# Substitutions in an antibody Fv modelled against a MoaD/ThiS family protein

The target was a bacterial MoaD/ThiS family protein: MQIVLRSNFDIAGMQGGDTVELREGASVRSLLDLVAQRCQLTLIDSKSGQIKGSDFTIILNGKEYPFWPQGLATPLQDADVVQILVMPLAGG

The starting Fv, numbered sequentially along each chain: VH: QVQLVQSGSELKKPGASVKVSCKASEYTFTFYYMNWVKQAPGQGFEWMGWIFTFNGKPTYAQGFTGRFVFSLDTSVSTAYLQISSLKAEDTATYYCANGLNGVINYWGQGTTVTVSS VL: DVVMTQTPPSLPVNPGEPASISCRSSQSVLYSDGNNYLHWYLQKPGQSPQLLIYKASNRASGVPDRFSGSGSGTDFTLKISWVEAEDVGVYFCSQQSESGVTFGGGTKLEIK

In silico complex, binder last:
């Protein structure tokens, strides 16, 4: 399946269109692991298994990470749009 | 400094339409939600919904799914609220406000729409 | 819909005295990331709202340390350790959930 990936930072191995191919039934976690590997970034806190604080904002089809009922285990579907943003506008 | 500058206040008759603009500056417009919030005279706030600026997909709160339309022009970093078939109860100040990380942060100055016969 | 109940609706205070405002949500606003998506705003007379406190206890940039937020789950408190004349206005809590945003009814802080 093809996932539309958008970021405000460069991801190594990405080409025009900013799409990523994943196996059917892959989760958001699988996508984030791939991105973390390609960018040499740590996106997920190894102790909690959650997204690291306010350093990153992850958005799936217009919904932010903390509001996904299945969390990082949320299954992706073909043509899903995922945005990964670093150092976004802080609430303060 | 992030700025959200809204169009000027308007006096309208029932049945007319209004289009409020909200021009954003000093941040990347397409990375943030744009919220619309209603404040009726002497009252608190009602969240009307937001628009996902990446693809222009609106989400409307319950009660705002009919006569209200959110739209964008990303070439000029501007969000719009259109209200059709105006009613007296639409008299309010309308705010645009950007949001991310589960927080509404910066607010426009507000646009007062007055609907009177 | 998440209902936000804010008390008191009006809060007259002498300068230099503490103030406390309560906000209760009809359901928990604590999410799996450990954050409470409960925020506080101030609307000064004739102005648009400004963010004071986000995610229950974090002060927004430029907000004096006499403002503090506390609470978790459904019960939250905004405290002003001493009130100054510039603090006059209407204070609102808000929450954000998967179904959107709702606001408390507001607390009008006034100088006696």
């Amino acid at each position: 399946m093809q996932i539309v990936l958008r970021s405000n930072f460069d991801i190594a191995g990405m080409q025009g269109g900013d799409t990523v191919e994943l196996r059917e039934g892959a989760s958001v976690r699988s996508l984030l692991d791939l991105v973390a590997q390609r960018c040499q970034l740590t996106l997920i806190d190894s102790k909690s298994g959650q997204i690291k604080g306010s350093d990153f904002t992850i958005i799936l089809n217009g919904k932010e990470y903390p509001f996904w009922p299945q969390g990082l285990a949320t299954p992706l579907q073909d043509a899903d749009v995922v945005q990964i943003l670093v150092m976004p506008l802080a609430g303060g | 400094q992030v700025q959200l500058v809204q169009s000027g206040s308007e006096l309208k008759k029932p049945g007319a339409s209004v289009k409020v603009s909200c021009k954003a500056s000093e941040y990347t417009f397409t990375f943030y939600y744009m919220n619309w919030v209603k404040q009726a005279p002497g009252q608190g706030f009602e969240w009307m919904g937001w628009i996902f600026t990446f693809n222009g997909k609106p989400t409307y709160a319950q009660g705002f799914t009919g006569r209200f339309v959110f739209s964008l022009d990303t070439s000029v970093s501007t969000a719009y609220l259109q209200i059709s078939s105006l009613k007296a109860e639409d008299t309010a100040t309308y705010y645009c406000a950007n949001g991310l990380n589960g927080v509404i942060n910066y607010w426009g100055q507000g646009t007062t729409v007055t609907v009177s016969s | 819909d998440v209902v936000m109940t804010q008390t008191p609706p009006s809060l007259p205070v002498n300068p230099g005295e503490p103030a406390s405002i309560s906000c209760r949500s009809s359901q928990s606003v604590l999410y799996s990331d450990g954050n409470n998506y409960l925020h506080w705003y101030l609307q000064k007379p004739g102005q648009s709202p400004q963010l004071l406190i986000y995610k229950a206890s974090n002060r927004a940039s430029g907000v004096p340390d006499r403002f503090s937020g506390s609470g978790s789950g459904t019960d939250f408190t905004l405290k002003i350790s001493w009130v100054e004349a510039e603090d006059v206005g209407v204070y609102f809590c808000s929450q954000q959930s998967e179904s959107g945003v709702t606001f408390g009814g507001g607390t009008k802080l006034e100088i006696k």

All structures and outcomes described here were computed by structure prediction, and none was measured.

## VH F31V + Y32M

The first variant replaced two aromatic residues in CDR-H1. VH Phe31 had rested against target Arg6, Asn8 and Leu85, and VH Tyr32 against target Leu89.

It came out behind in the prediction, and the starting design remained the running best. The variant could not be placed reliably on the target. Losing both rings may have removed useful packing surface.

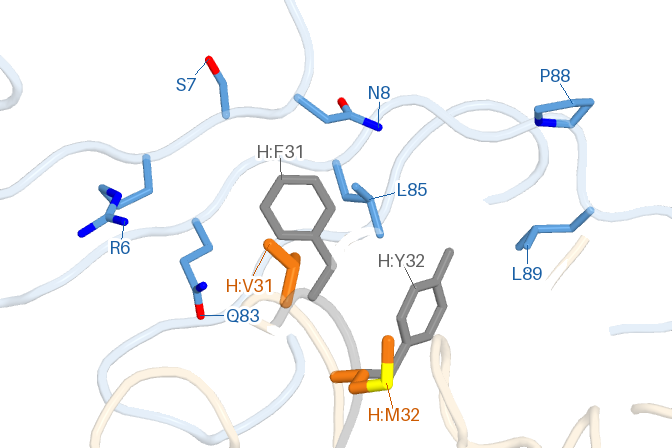
VH F31V + Y32M, with old side chains gray, new ones orange, and target residues including Arg6, Asn8, Leu85 and Leu89 blue. Each close-up shows one of several predicted models, with close polar atoms joined by dashes; the discussion ignores those that don't recur across predictions.

## VH N101M

In CDR-H3, VH Asn101, whose backbone hydrogen-bonded to target Glu64, became methionine.

Computed binding went up sharply, and this variant became the running best. VH Met101 kept the backbone bond and added contacts with target Lys63 and Phe67, while VH Phe31 gained a backbone hydrogen bond to target Gln83. A flexible, nonpolar side chain probably suited the lysine's hydrocarbon stem and the nearby ring better than a short amide did.

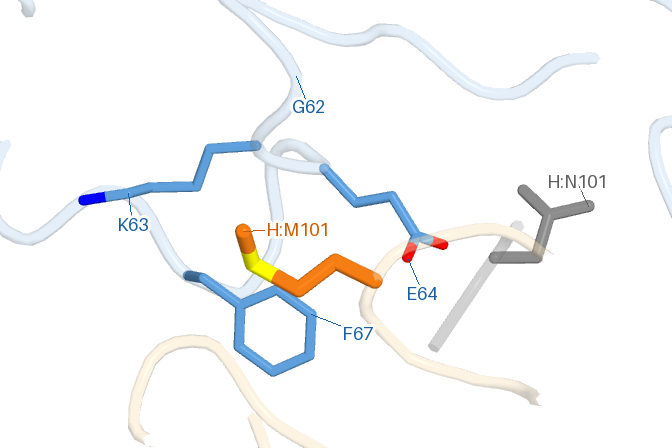
VH N101M beside target Gly62, Lys63, Glu64 and Phe67, with the old binder superimposed on the new pose.

## VH T30Q + L100K

VH Thr30, hydrogen-bonded to target Arg6 through both backbone and side chain, became glutamine. VH Leu100, nestled against target Ile59, Glu64 and Pro88, became lysine.

The pair was predicted to be severely damaging and was dropped. No dependable pose emerged. Glutamine may have been too long to reproduce threonine's bonding, or lysine may have brought a charge into a partly nonpolar site.

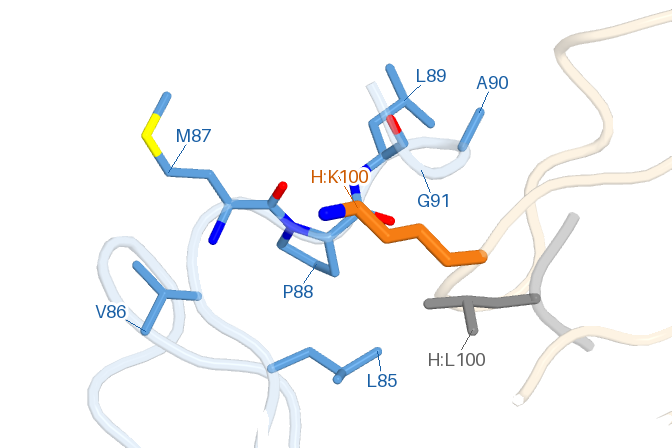
VH L100K near target Leu85 through Gly91, with the variant superimposed on the earlier design's pose.

## VH F31P + L100P

Proline replaced both VH Phe31, which touched target Arg6 and Leu85 and bonded to Gln83, and VH Leu100, which lay against target Ile59, Glu64 and Pro88.

This variant fell far behind the running best in the prediction. The Fv shifted: VH Pro31 met target Leu85, Met87 and Pro88, VH Pro100 only grazed target Met87, and VH Thr30 lost its bonds to target Arg6. Proline restricts the backbone and lacks an amide hydrogen, so either loop may have been distorted.

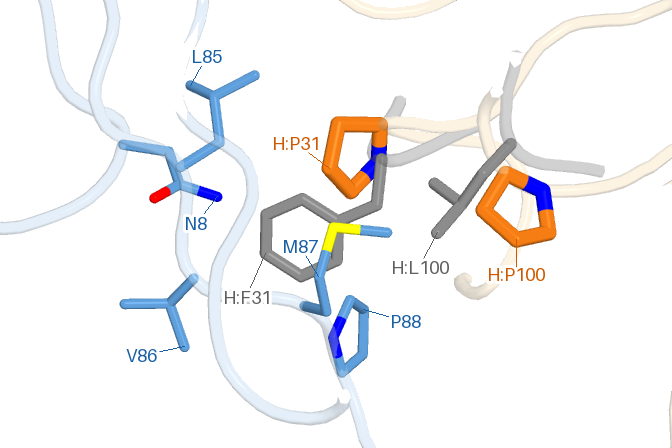
VH F31P + L100P near target Asn8, Leu85, Met87 and Pro88, with the old binder overlaid on the new pose.

## VL Y31L

VL Tyr31, a CDR-L1 residue leaning on target Phe67, became leucine.

The substitution was predicted to be tolerated, without displacing the running best. VL Leu31 reached both target Pro66 and Phe67, but VH Leu100 parted from target Ile59, and VL Ser97 from target Phe67. Nonpolar bulk appeared sufficient here, even without a ring.

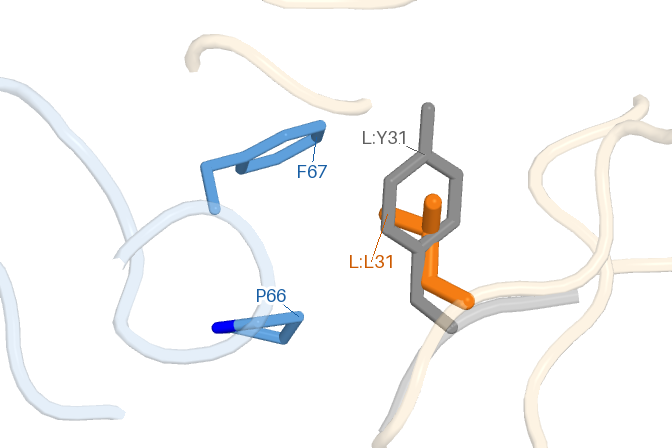
VL Y31L beside target Pro66 and Phe67.

## VH F31L + Y33P

Leucine replaced VH Phe31 at its site on target Arg6, Gln83 and Leu85. Proline replaced VH Tyr33, which covered target Gly62 and hydrogen-bonded to its backbone.

Computed binding went down, and neither substitution was kept. VH Leu31 preserved the old contacts, but VH Pro33 scarcely reached target Gly62, and the pose moved. The lost tyrosine bond was a plausible cause, although this variant did not isolate it.

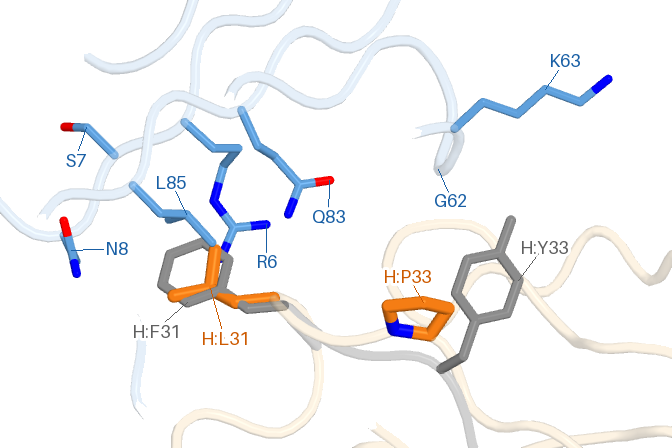
VH F31L + Y33P among target residues including Arg6, Gly62, Gln83 and Leu85.

## VH F52Y + M101N

VH Phe52 in CDR-H2, adjoining target Asn61 and Gly62, became tyrosine. VH Met101, in contact with target Lys63, Glu64 and Phe67, reverted to asparagine.

The prediction put this variant behind, leaving the running best unchanged. New hydrogen bonds joined VH Tyr52 to target Gln83 and VH Asn101 to target Thr57, but the methionine's packing and the backbone bonds of VH Thr30 and Phe31 disappeared. Given the earlier effect of VH N101M alone, the reversion was the likelier cause.

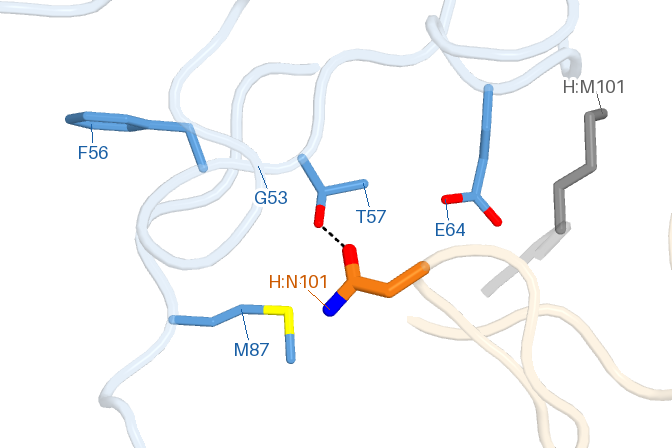
VH M101N near target Phe56, Thr57, Glu64 and Met87, with the old binder overlaid on the new pose.

## VH Y27M + VL S97G

VH Tyr27, which touched target Gly91, became methionine, and VL Ser97 in CDR-L3, which touched target Phe67, became glycine.

Computed binding dropped steeply, and the pair was discarded. The pose was too uncertain for contacts to explain why. Removing a ring from CDR-H1 or making CDR-L3 more flexible could have contributed.

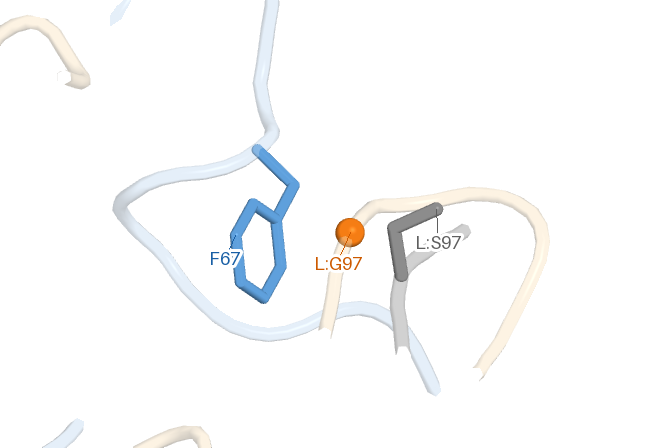
VL S97G beside target Phe67.

## VH E26S

VH Glu26 in CDR-H1, which only brushed target Gly91, became serine.

The variant came out about level in the prediction and was not carried forward. VH Ser26 made no persistent contact with the target, suggesting that the charge at this peripheral position mattered little.

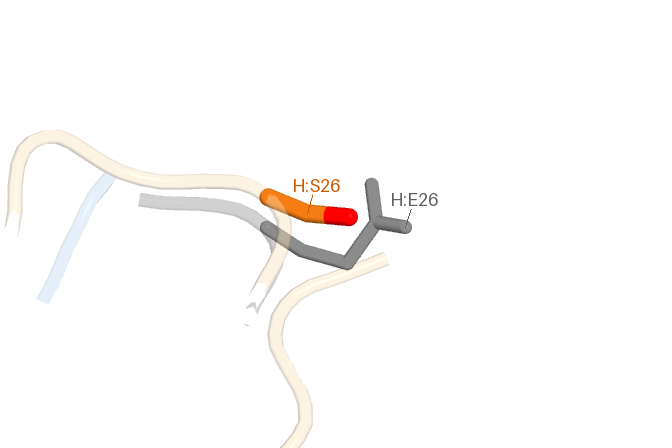
VH E26S, with no target residue near enough to be drawn.

## VH F54Y + VL Y54L

VH Phe54 in CDR-H2, lying against target Arg6 and Val81, became tyrosine. VL Tyr54, a framework residue touching target Leu89, became leucine.

The combination was predicted to be advantageous and became the running best. VH Tyr54 kept the same partners, whereas VL Leu54 had no lasting contact. VH Tyr27 and Tyr32 moved from target Gly91 to Leu89, and VH Met101 left target Phe67. The added hydroxyl may have suited the arginine's polar surroundings, or the smaller VL residue may have freed target Leu89 for the VH rings.

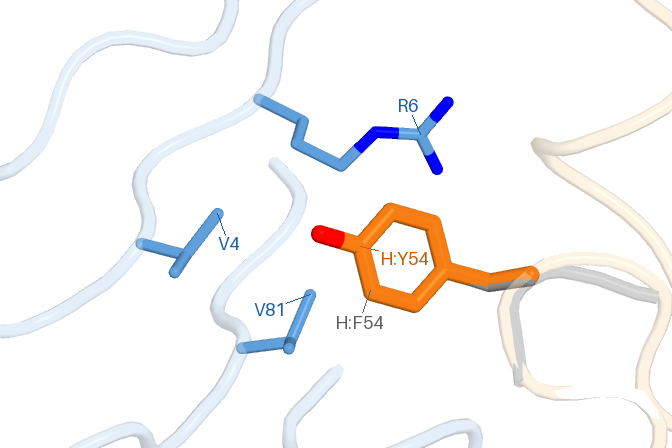
VH F54Y beside target Val4, Arg6 and Val81.

## VL Y37W

Tryptophan replaced VL Tyr37, which sat against target Pro66 and Phe67 in the CDR-L1 part of the interface.

Computed binding went down, so tyrosine stayed. VL Trp37 retained both partners and also reached target Glu64, so the contacts did not explain the decline. The larger ring may simply have fitted less comfortably.

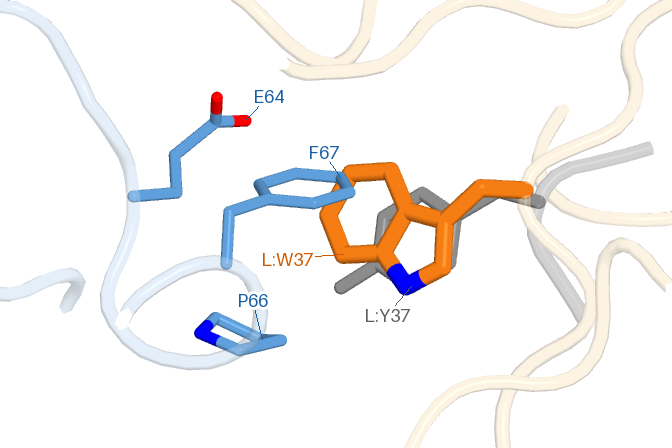
VL Y37W beside target Glu64, Pro66 and Phe67.

## VH F31E

VH Phe31, by now surrounded by target Arg6, Ser7, Asn8, Gln83 and Leu85, became glutamate.

This substitution was predicted to be highly damaging and was not retained. VH Glu31 touched only target Leu85, forming no salt bridge with target Arg6, and contacts with target Leu89 were lost elsewhere. The site apparently favored a broad nonpolar face over a carboxylate, which is costly to strip of water.

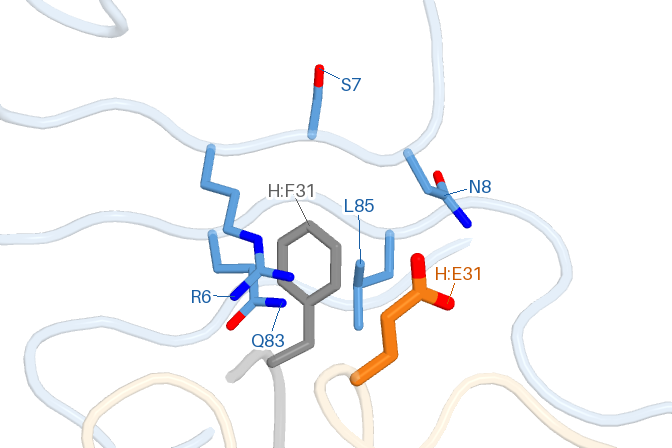
VH F31E among target Arg6, Ser7, Asn8, Gln83 and Leu85.

## VL Y31F + E98P

VL Tyr31 became phenylalanine, and VL Glu98 in CDR-L3 became proline. Both had bordered target Phe67.

The variant came out ahead in the prediction and took over as the running best. Both new residues touched target Phe67, VL Pro98 also met target Lys63, and VH Tyr32 gained a hydrogen bond to the backbone of target Leu89. Less polar surroundings probably suited the target's ring, and proline may have steadied its loop, but neither substitution was tested alone.

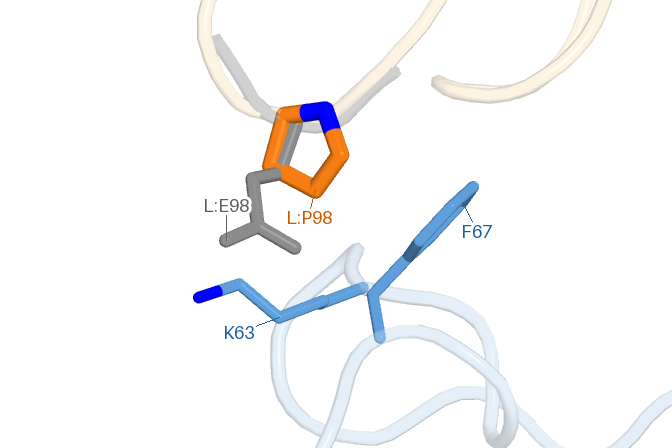
VL E98P beside target Lys63 and Phe67.

## VL P98K

VL Pro98, in contact with target Lys63 and Phe67, was next changed to lysine.

Computed binding fell a long way, and proline was kept. VL Lys98 still touched target Phe67 but not Lys63, and hydrogen bonds to the target backbone at Pro66 and Leu89 vanished. Repulsion between the lysines, a looser loop, or both could account for this.

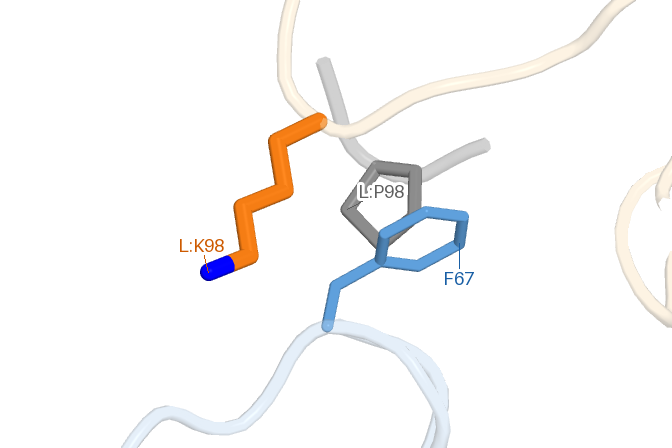
VL P98K beside target Phe67, with the old binder superimposed on the new pose.

## VH T30A + VL S32N

VH Thr30, hydrogen-bonded to target Arg6, became alanine. VL Ser32, hydrogen-bonded to the backbone of target Pro66, became asparagine.

The pair came out far behind the running best in the prediction. In an altered pose, VH Ala30 made no consistent contact, and VL Asn32 merely skimmed target Pro66 and Trp68. Either small hydroxyl side chain may have helped to hold the Fv in position.

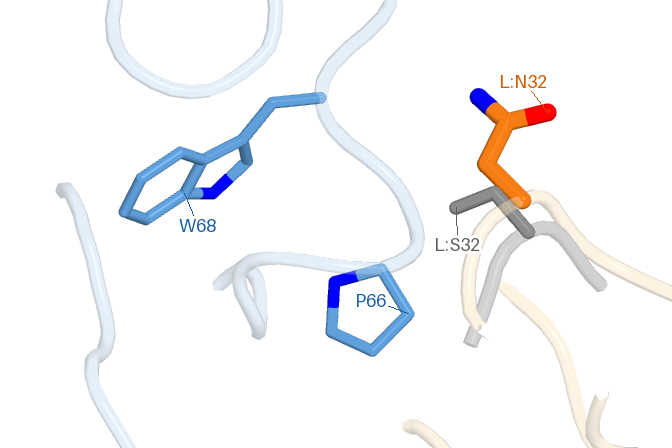
VL S32N beside target Pro66 and Trp68.

## The resulting design

The overall best design carried VH F54Y + N101M and VL Y31F + Y54L + E98P. It came out far ahead of the start in the prediction, with a confidently modelled interface.

Its sequence: VH: QVQLVQSGSELKKPGASVKVSCKASEYTFTFYYMNWVKQAPGQGFEWMGWIFTYNGKPTYAQGFTGRFVFSLDTSVSTAYLQISSLKAEDTATYYCANGLMGVINYWGQGTTVTVSS VL: DVVMTQTPPSLPVNPGEPASISCRSSQSVLFSDGNNYLHWYLQKPGQSPQLLILKASNRASGVPDRFSGSGSGTDFTLKISWVEAEDVGVYFCSQQSPSGVTFGGGTKLEIK

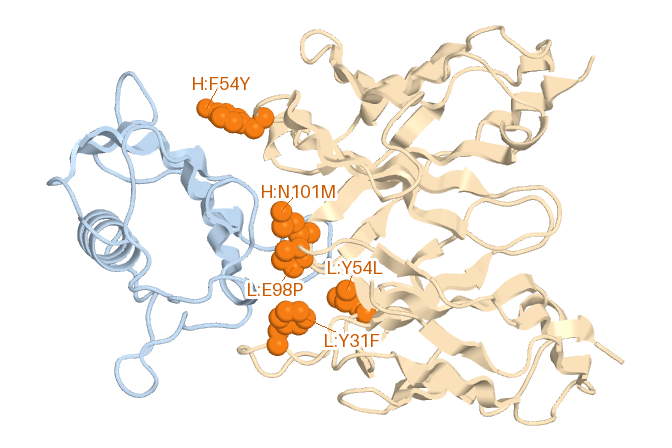
The final complex, with the target pale blue, the binder pale orange and the side chains that differ from the start as orange spheres.

## What the predictions favored

In CDR-H1, the predictions favored hydrogen bonding from VH Thr30 to target Arg6, and a nonpolar ring at VH position 31 against target Arg6, Asn8 and Leu85. VH Tyr27 and Tyr32 covered target Leu89, and VH Tyr33 bonded to target Gly62. In CDR-H2, aromatic VH Phe52 met target Gly62, and VH Tyr54 met target Arg6 and Val81. Of these positions, only VH 31 was varied alone.

Around target Lys63, Glu64 and Phe67, the preference was for nonpolar packing alongside backbone hydrogen bonds. VH Leu100 and Met101 and VL Phe31, Tyr37 and Pro98 supplied the packing, with leucine also tolerated at VL position 31. The backbones of VH Met101 and Gly102 bonded to target Glu64, and VL Ser32 to the backbone of target Pro66.

The predictions argued against glutamate at VH position 31, lysine at VL position 98 and tryptophan at VL position 37. Paired variants also cautioned against prolines in CDR-H1 or CDR-H3, and against replacing the small hydroxyl residues at the interface.